Scientist: The target is a DUF4258 domain-containing protein from Rhodospirillales.

Target sequence: MVDPKIFQRPVDLGRDLLRTDEAERVIRQRAADTKNVEFRLHAFDRMEEREEQEALNTEDALDILRTGFVLAAPEKARNGWKCKVVKNILGNRDAGVVTIILTDSGALRILTVEWEDW

Starting minibinder: SIEAYRRIRRELIEIIGELKEEFPEDEEAVSRLREAEQAVREDLSFEALHTAIVFALQLAKVLYEQEEDEDVKEFLLSIRDRVKDLRERLFAAH

Modelled complex:
Amino acid sequence: MVDPKIFQRPVDLGRDLLRTDEAERVIRQRAADTKNVEFRLHAFDRMEEREEQEALNTEDALDILRTGFVLAAPEKARNGWKCKVVKNILGNRDAGVVTIILTDSGALRILTVEWEDW
Amino acid sequence: SIEAYRRIRRELIEIIGELKEEFPEDEEAVSRLREAEQAVREDLSFEALHTAIVFALQLAKVLYEQEEDEDVKEFLLSIRDRVKDLRERLFAAH
Repeated sequence: MVDPKIFQRPVDLGRDLLRTDEAERVIRQRAADTKNVEFRLHAFDRMEEREEQEALNTEDALDILRTGFVLAAPEKARNGWKCKVVKNILGNRDAGVVTIILTDSGALRILTVEWEDW
Repeated sequence: SIEAYRRIRRELIEIIGELKEEFPEDEEAVSRLREAEQAVREDLSFEALHTAIVFALQLAKVLYEQEEDEDVKEFLLSIRDRVKDLRERLFAAH
């Protein structure tokens, strides 16, 4: 029996367009190793501003990156691809992690963690 | 109850179908919607239904945010309300 992951093609980050499923795969692959995940200084500021019950932490953000969905089209930036990964985290609340898939390294730069209420 | 889960699944599959019909030219969305539909057809667990509900809700949100046609936006708000109802019913049945 052949594992489907063995036959998936590598994602070309140099293209003009990155599909949501491709971004999702790259993010999950990179986030599997915590050393690849680089949080910027203010990544959790939106959590601290609305801390009525619970604030998401680093472990929550990693869980989102590893198991969440990329549904909005990735945006091309100078240093990579800006993506948002969304997941249900607690009760009926959904959360998102805004990240850059860096093209010059195997890392993810985490820009912000935020609630995704709609 | 398993009957409640089956009703939720049926309604969710209907919603997924409506999304595919409204955006047939969006190949990526259609493909993702088919995957979500198949996942709940194969697995009637709380986790599978909840995952597909969150997926449908957040996809509808993205489509709404980028949509310019007011009639399509109204349709997507209807989808939002229906999916949120399914989530509430799923938690009540859990």

Colleague: The structures and the effects of every sequence change are inferred from computational predictions, not measured.

Scientist: The first mutant combines H50T and L59V in the binder's third helix. His50 packs against and hydrogen-bonds to target Asn88, while Leu59 only grazes target Leu71. What happens?

Colleague: Predicted affinity increases, and this becomes the reference, the design to beat. Thr50 still touches Asn88 without the hydrogen bond, and Val59 rests against Leu71, as does binder Arg32, though Arg32 and binder Gln58 each lose a hydrogen bond. A snugger fit around Leu71 may help, but neither mutation can be credited alone.

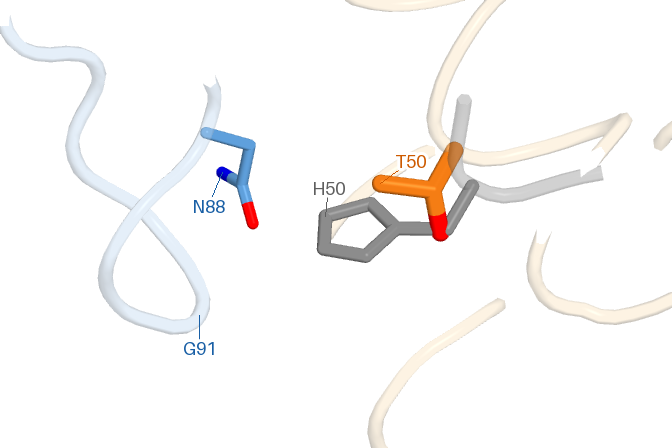
H50T is shown with target Asn88 and Gly91, with the old side chain gray, the new one orange and target residues blue. Dashes in these pictures mark polar contacts in a single prediction; the description keeps to bonds found in a majority of the models.

Scientist: What about L57T with R80I? Binder Leu57 and Arg80 both lie against target Trp118.

Colleague: Predicted affinity decreases sharply, and no reliable binding arrangement emerges. Both replacements are shorter and branch near the backbone, so they may cover the tryptophan poorly. A positive charge goes too, and I can't separate these effects.

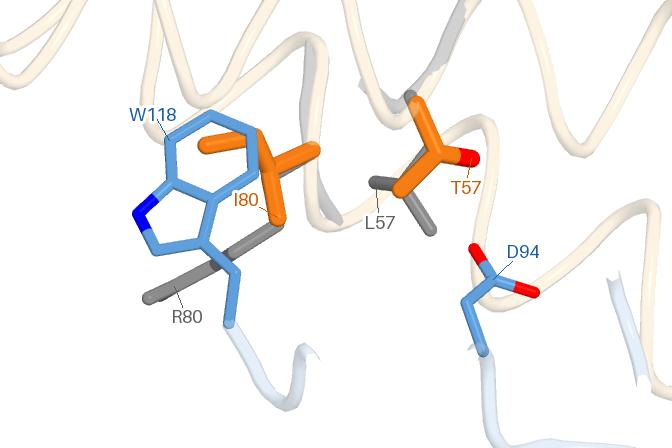
L57T and R80I are overlaid on the reference pose, with target Asp94 and Trp118.

Scientist: In the binder's second helix, Glu28 packs against target Thr20 and hydrogen-bonds to its side chain and backbone, close to target Asp21. How does E28A fare?

Colleague: Predicted affinity is about the same, so the reference keeps Glu28. Ala28 makes no consistent contact with the target. Perhaps relieving the repulsion from Asp21 offsets the lost hydrogen bonds, or those bonds contribute little.

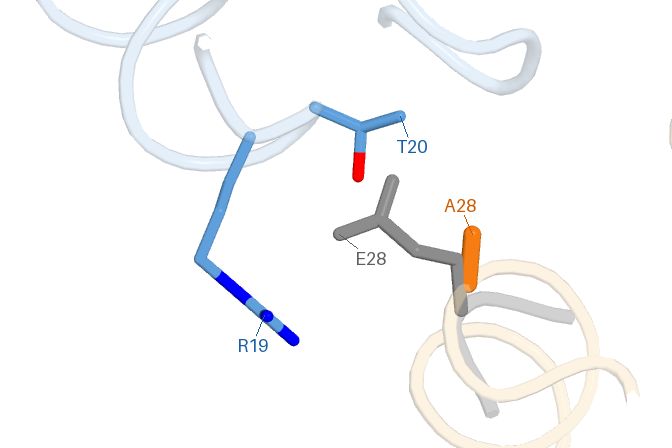
E28A appears beside target Arg19 and Thr20.

Scientist: And R32H? Binder Arg32 forms a salt bridge with target Glu24, hydrogen-bonds to the Val70 backbone and touches Leu71.

Colleague: That decreases predicted affinity, and Arg32 stays. His32 keeps the Leu71 contact and hydrogen-bonds to target Thr20, but loses the links to Glu24 and Val70. Histidine is shorter and mostly neutral, so it probably cannot bridge that helix and loop as arginine does.

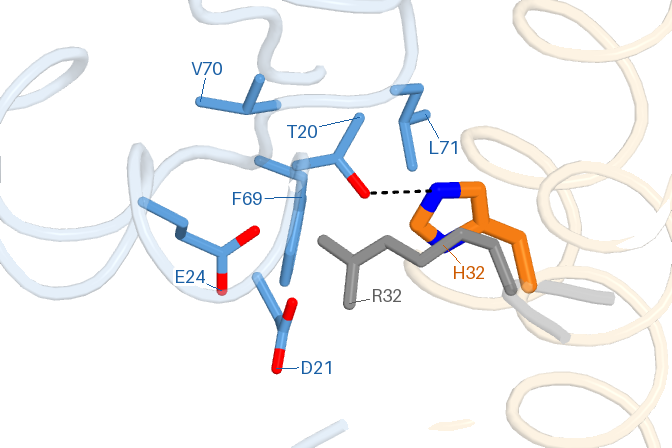
R32H is shown among target Thr20, Asp21, Glu24, Phe69, Val70 and Leu71.

Scientist: Take F55M with V62A. Binder Phe55 sits against target Phe69 and Leu71, and binder Val62 against target Ala72.

Colleague: There is a large decrease in predicted affinity, so neither is kept. Met55 touches Phe69 but no longer Leu71, which binder Gln58 now contacts, and Ala62 still meets Ala72. Losing a ring and shrinking a valine plausibly leaves this hydrophobic loop less well covered, though either could be responsible.

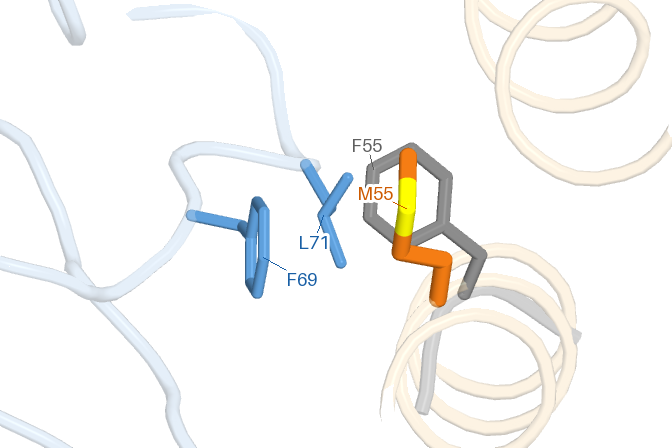
F55M is drawn with target Phe69 and Leu71.

Scientist: Phe91, in the binder's fourth helix, only brushes target Asn88 and Gly91. What does F91Q do?

Colleague: Predicted affinity increases, and Gln91 joins the reference. It settles against the target's Gly91, although binder Arg87 loses its hydrogen bond to the target's Asn92 backbone. A flexible amide probably suits this polar edge better than a large ring with little to pack against.

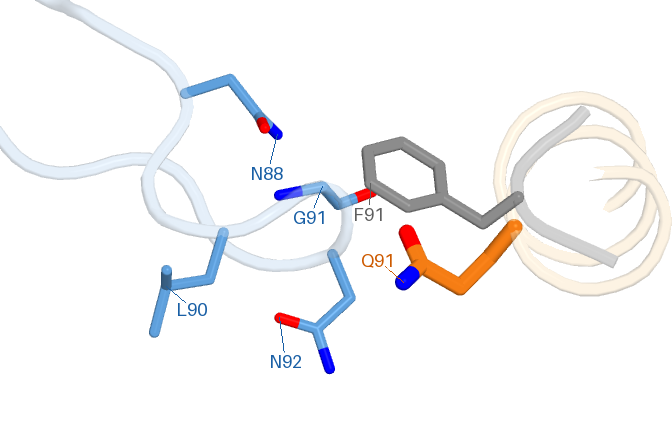
F91Q is shown near target Asn88, Leu90, Gly91 and Asn92.

Scientist: How about R80K, at the arginine that flanks target Trp118?

Colleague: Predicted affinity hardly moves, and the reference retains Arg80. Lys80 also lies against Trp118, and binder Lys61 gains a hydrogen bond to the target's Asp117 backbone. Another long, positive side chain seems able to do the same job.

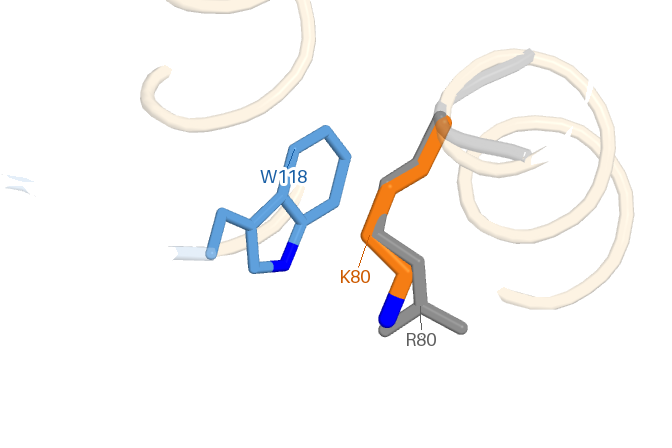
R80K appears next to target Trp118.

Scientist: Now F55M is paired with A60K. Phe55 covers target Phe69 and Leu71, and binder Ala60 touches target Trp118.

Colleague: Predicted affinity decreases steeply, with no dependable placement of the binder. Lysine may crowd the tryptophan, and methionine may cover the hydrophobic loop less well. This pair cannot tell us which matters more.

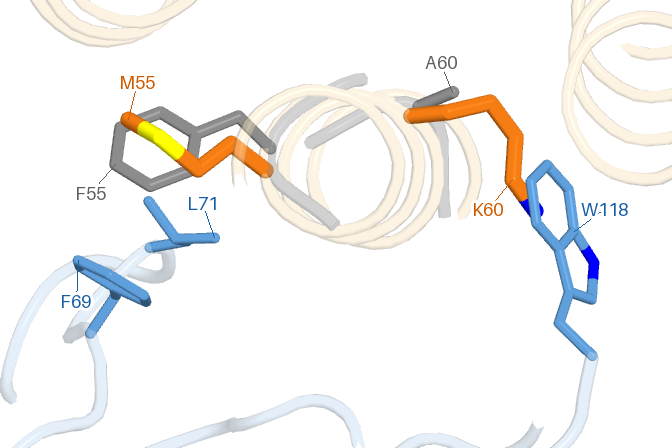
F55M and A60K are overlaid on the reference pose, with target Phe69, Leu71 and Trp118.

Scientist: What if Arg80, against target Trp118, changes through R80M?

Colleague: The result is a large decrease in predicted affinity, and the pose becomes uncertain. Methionine is long but uncharged. Since lysine is tolerated and the isoleucine-containing mutant also fares badly, positive charge appears important. It could favor the aromatic ring or the target's acidic tail, where Glu116 and Asp117 precede the terminal Trp118.

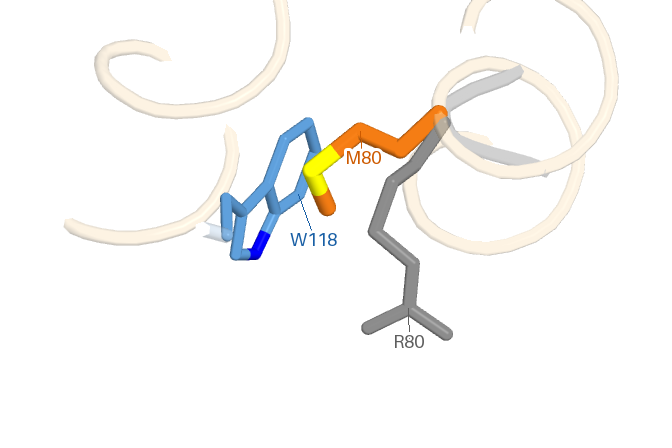
R80M is overlaid on the reference pose beside target Trp118.

Scientist: Consider A60I with K61R. Both binder residues touch target Trp118, and Lys61 also forms a salt bridge with target Glu116 and a hydrogen bond to its backbone.

Colleague: Predicted affinity decreases greatly, and there is no trustworthy pose to inspect. Arginine preserves the charge, so I suspect isoleucine takes up room the tryptophan needs. Still, arginine's broader tip could also fit poorly.

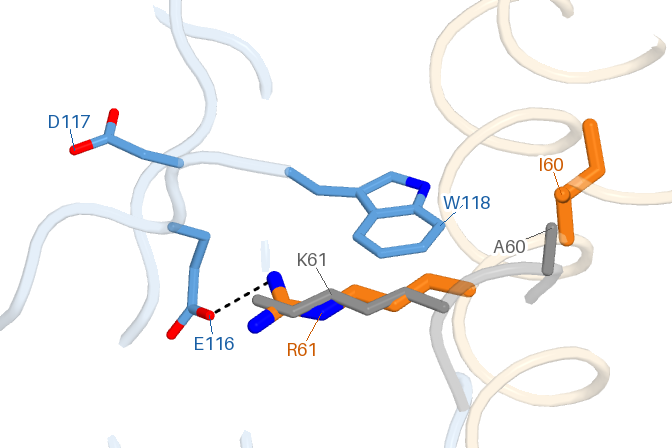
K61R and A60I are shown with target Glu116, Asp117 and Trp118.

Scientist: Binder Tyr64 also leans on target Trp118. What comes of Y64L?

Colleague: A sharp decrease in predicted affinity, with the binder's position left in doubt. Leucine is hydrophobic, but it lacks tyrosine's reach and flat aromatic face, which may be what holds the tryptophan.

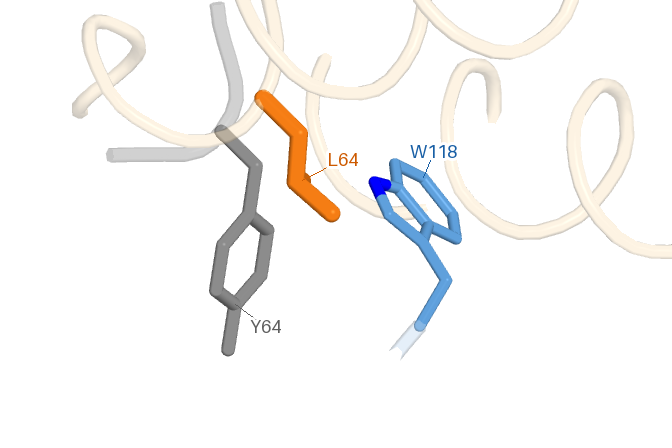
Y64L is drawn beside target Trp118.

Scientist: And L57Y with R87N? Leu57 contacts target Trp118, while binder Arg87 packs against target Asn92 and forms a salt bridge with Asp94.

Colleague: Predicted affinity decreases heavily, and no convincing complex forms. Asparagine cannot supply that salt bridge, and tyrosine may be too bulky beside the tryptophan. Either could account for the loss.

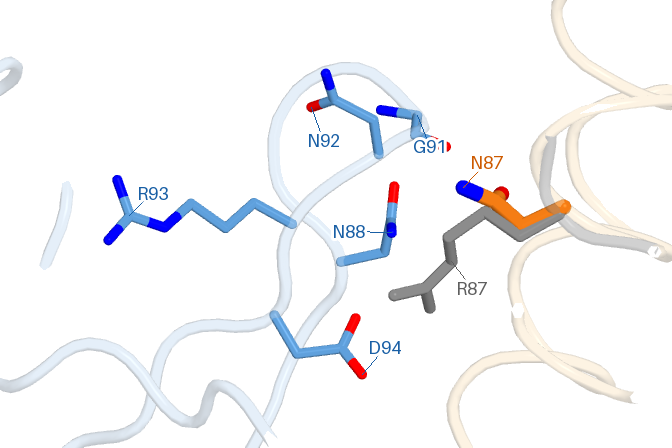
R87N is overlaid on the reference pose, with target Asn88, Gly91, Asn92, Arg93 and Asp94.

Scientist: Back at Tyr64 and its contact with target Trp118, what does Y64V give?

Colleague: Predicted affinity decreases by a wide margin. Val64 still touches Trp118, so contact alone is evidently insufficient. Like leucine, valine offers a smaller, nonaromatic surface, which probably supports the ring poorly.

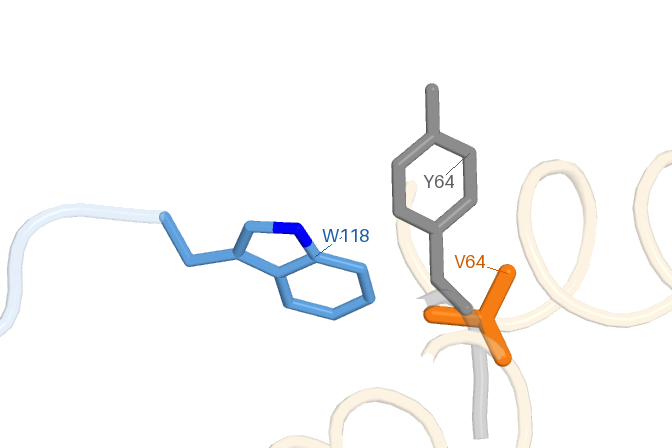
Y64V is shown against target Trp118.

Scientist: Binder Leu76, in the fourth helix, makes only glancing contact with target Trp118. What about L76K?

Colleague: Predicted affinity decreases markedly, and the binder has no well-defined pose. So slight a contact doesn't explain that. Leu76 may help pack the binder's own helices, where a charge would be disruptive.

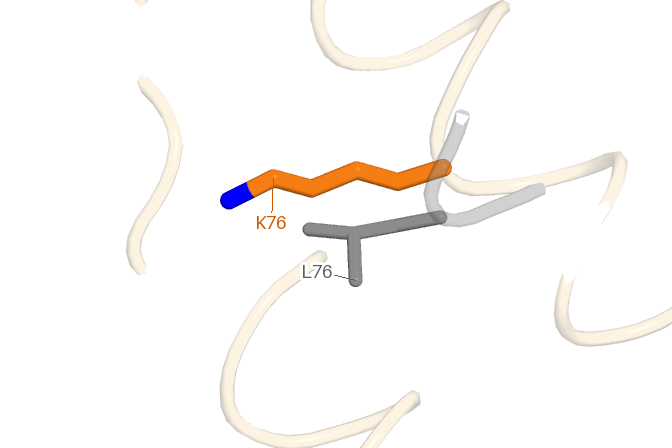
L76K is shown with no target residue close enough to draw.

Scientist: What does A60K do on its own, replacing the alanine that touches target Trp118?

Colleague: It produces a large decrease in predicted affinity, again without a reliable pose. A60K is therefore enough to explain the loss seen alongside F55M, though that doesn't clear the methionine. Together with the isoleucine-containing mutant, it suggests that position 60 must stay small to leave the tryptophan room.

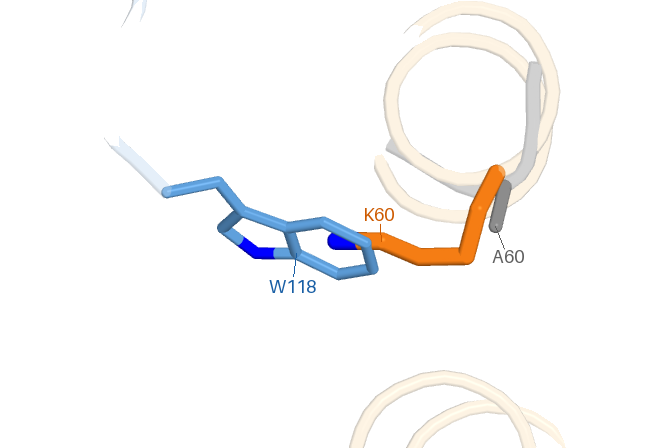
A60K is overlaid on the reference pose next to target Trp118.

Scientist: And Y64W, changing the tyrosine against target Trp118 to a tryptophan?

Colleague: Predicted affinity is essentially unchanged, and Tyr64 remains in the reference. Trp64 maintains the packing against Trp118. Set beside leucine and valine, this points to a need for an aromatic ring, with no clear benefit from a larger one.

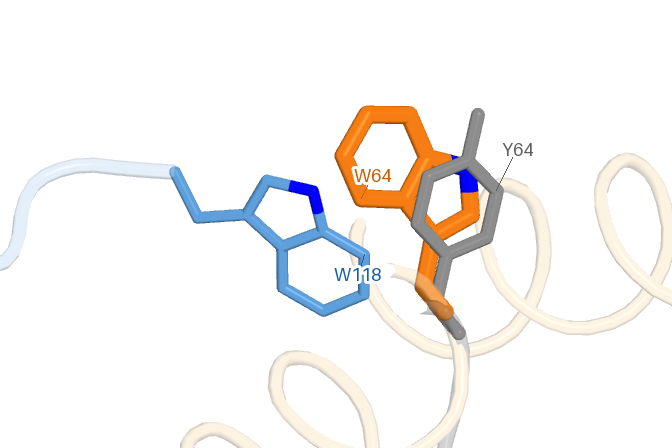
Y64W appears with target Trp118.

Scientist: How does R32D fare? In the current reference, Arg32 pairs with target Glu24, hydrogen-bonds to Thr20 and the Val70 backbone, and touches Leu71.

Colleague: Predicted affinity decreases drastically, leaving no credible pose. Aspartate is short and brings a negative charge near target Glu24 and Asp21. Turning attraction into repulsion would explain why this loss exceeds the one with histidine.

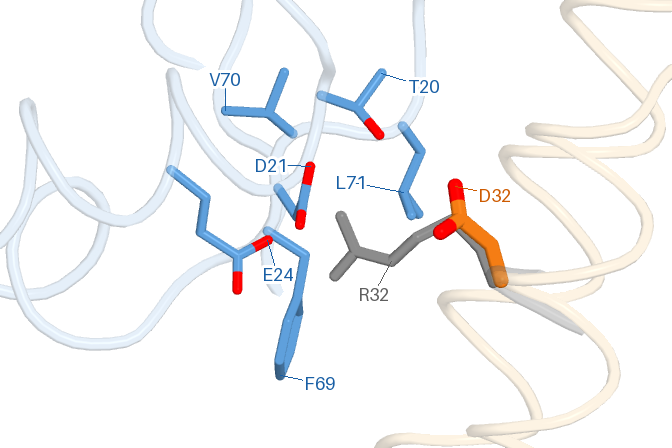
R32D is overlaid on the reference pose among target Thr20, Asp21, Glu24, Phe69, Val70 and Leu71.

Scientist: Binder Val54, in the third helix, touches target Asn88. What happens with V54F?

Colleague: Predicted affinity increases, and Phe54 enters the reference. Its ring reaches target Phe69, Val86, Lys87 and Asp94 as well as Asn88. Binder Thr50 shifts from Asn88 to target Gly91, and binder Val62 picks up Leu71, while binder Thr51 loses Phe69. The ring probably fills space between the target's loop and strands that valine leaves open.

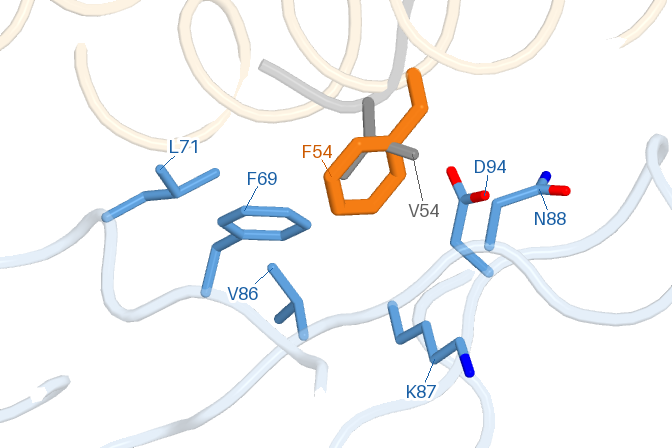
V54F is shown with target Phe69, Leu71, Val86, Lys87, Asn88 and Asp94.

Scientist: Which design comes out best overall?

Colleague: The one carrying H50T, V54F, L59V and F91Q. Its predicted affinity is far higher than the starting design's, and its interface is modelled with confidence.

Final sequence: SIEAYRRIRRELIEIIGELKEEFPEDEEAVSRLREAEQAVREDLSFEALTTAIFFALQVAKVLYEQEEDEDVKEFLLSIRDRVKDLRERLQAAH

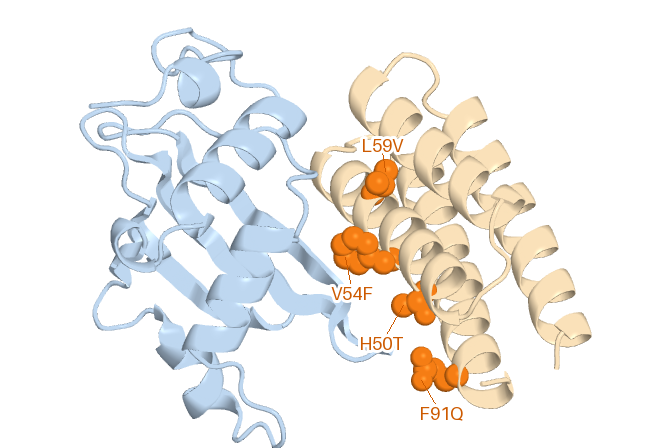
The whole final complex shows the target in pale blue, the binder in pale orange and the side chains that differ from the start as orange spheres.

Scientist: So what does this target want from a binder?

Colleague: The predictions favor a close-fitting pocket for target Trp118, with an aromatic residue at binder position 64, a small alanine at 60, and arginine or lysine at 80. Leu57 and Lys61 complete it and seem worth keeping, although they change only in paired mutants.

They also favor hydrophobic cover for the target's Phe69 to Ala72 loop from binder Phe55 and Val62, with Phe54 extending onto the neighboring strands. Around it, positive side chains meet the target's acids: binder Arg32 with Glu24, Lys61 with Glu116, and Arg87 with Asp94. Of those, only Arg32 is tested alone. At the edges, glutamine is preferred to phenylalanine at binder position 91, Thr50 and Val59 help as a pair, and Glu28 appears dispensable.

The changes to avoid, by these predictions, are bulk at 60, small aliphatic residues at 64, loss of positive charge at 32 or 80, and lysine in place of Leu76.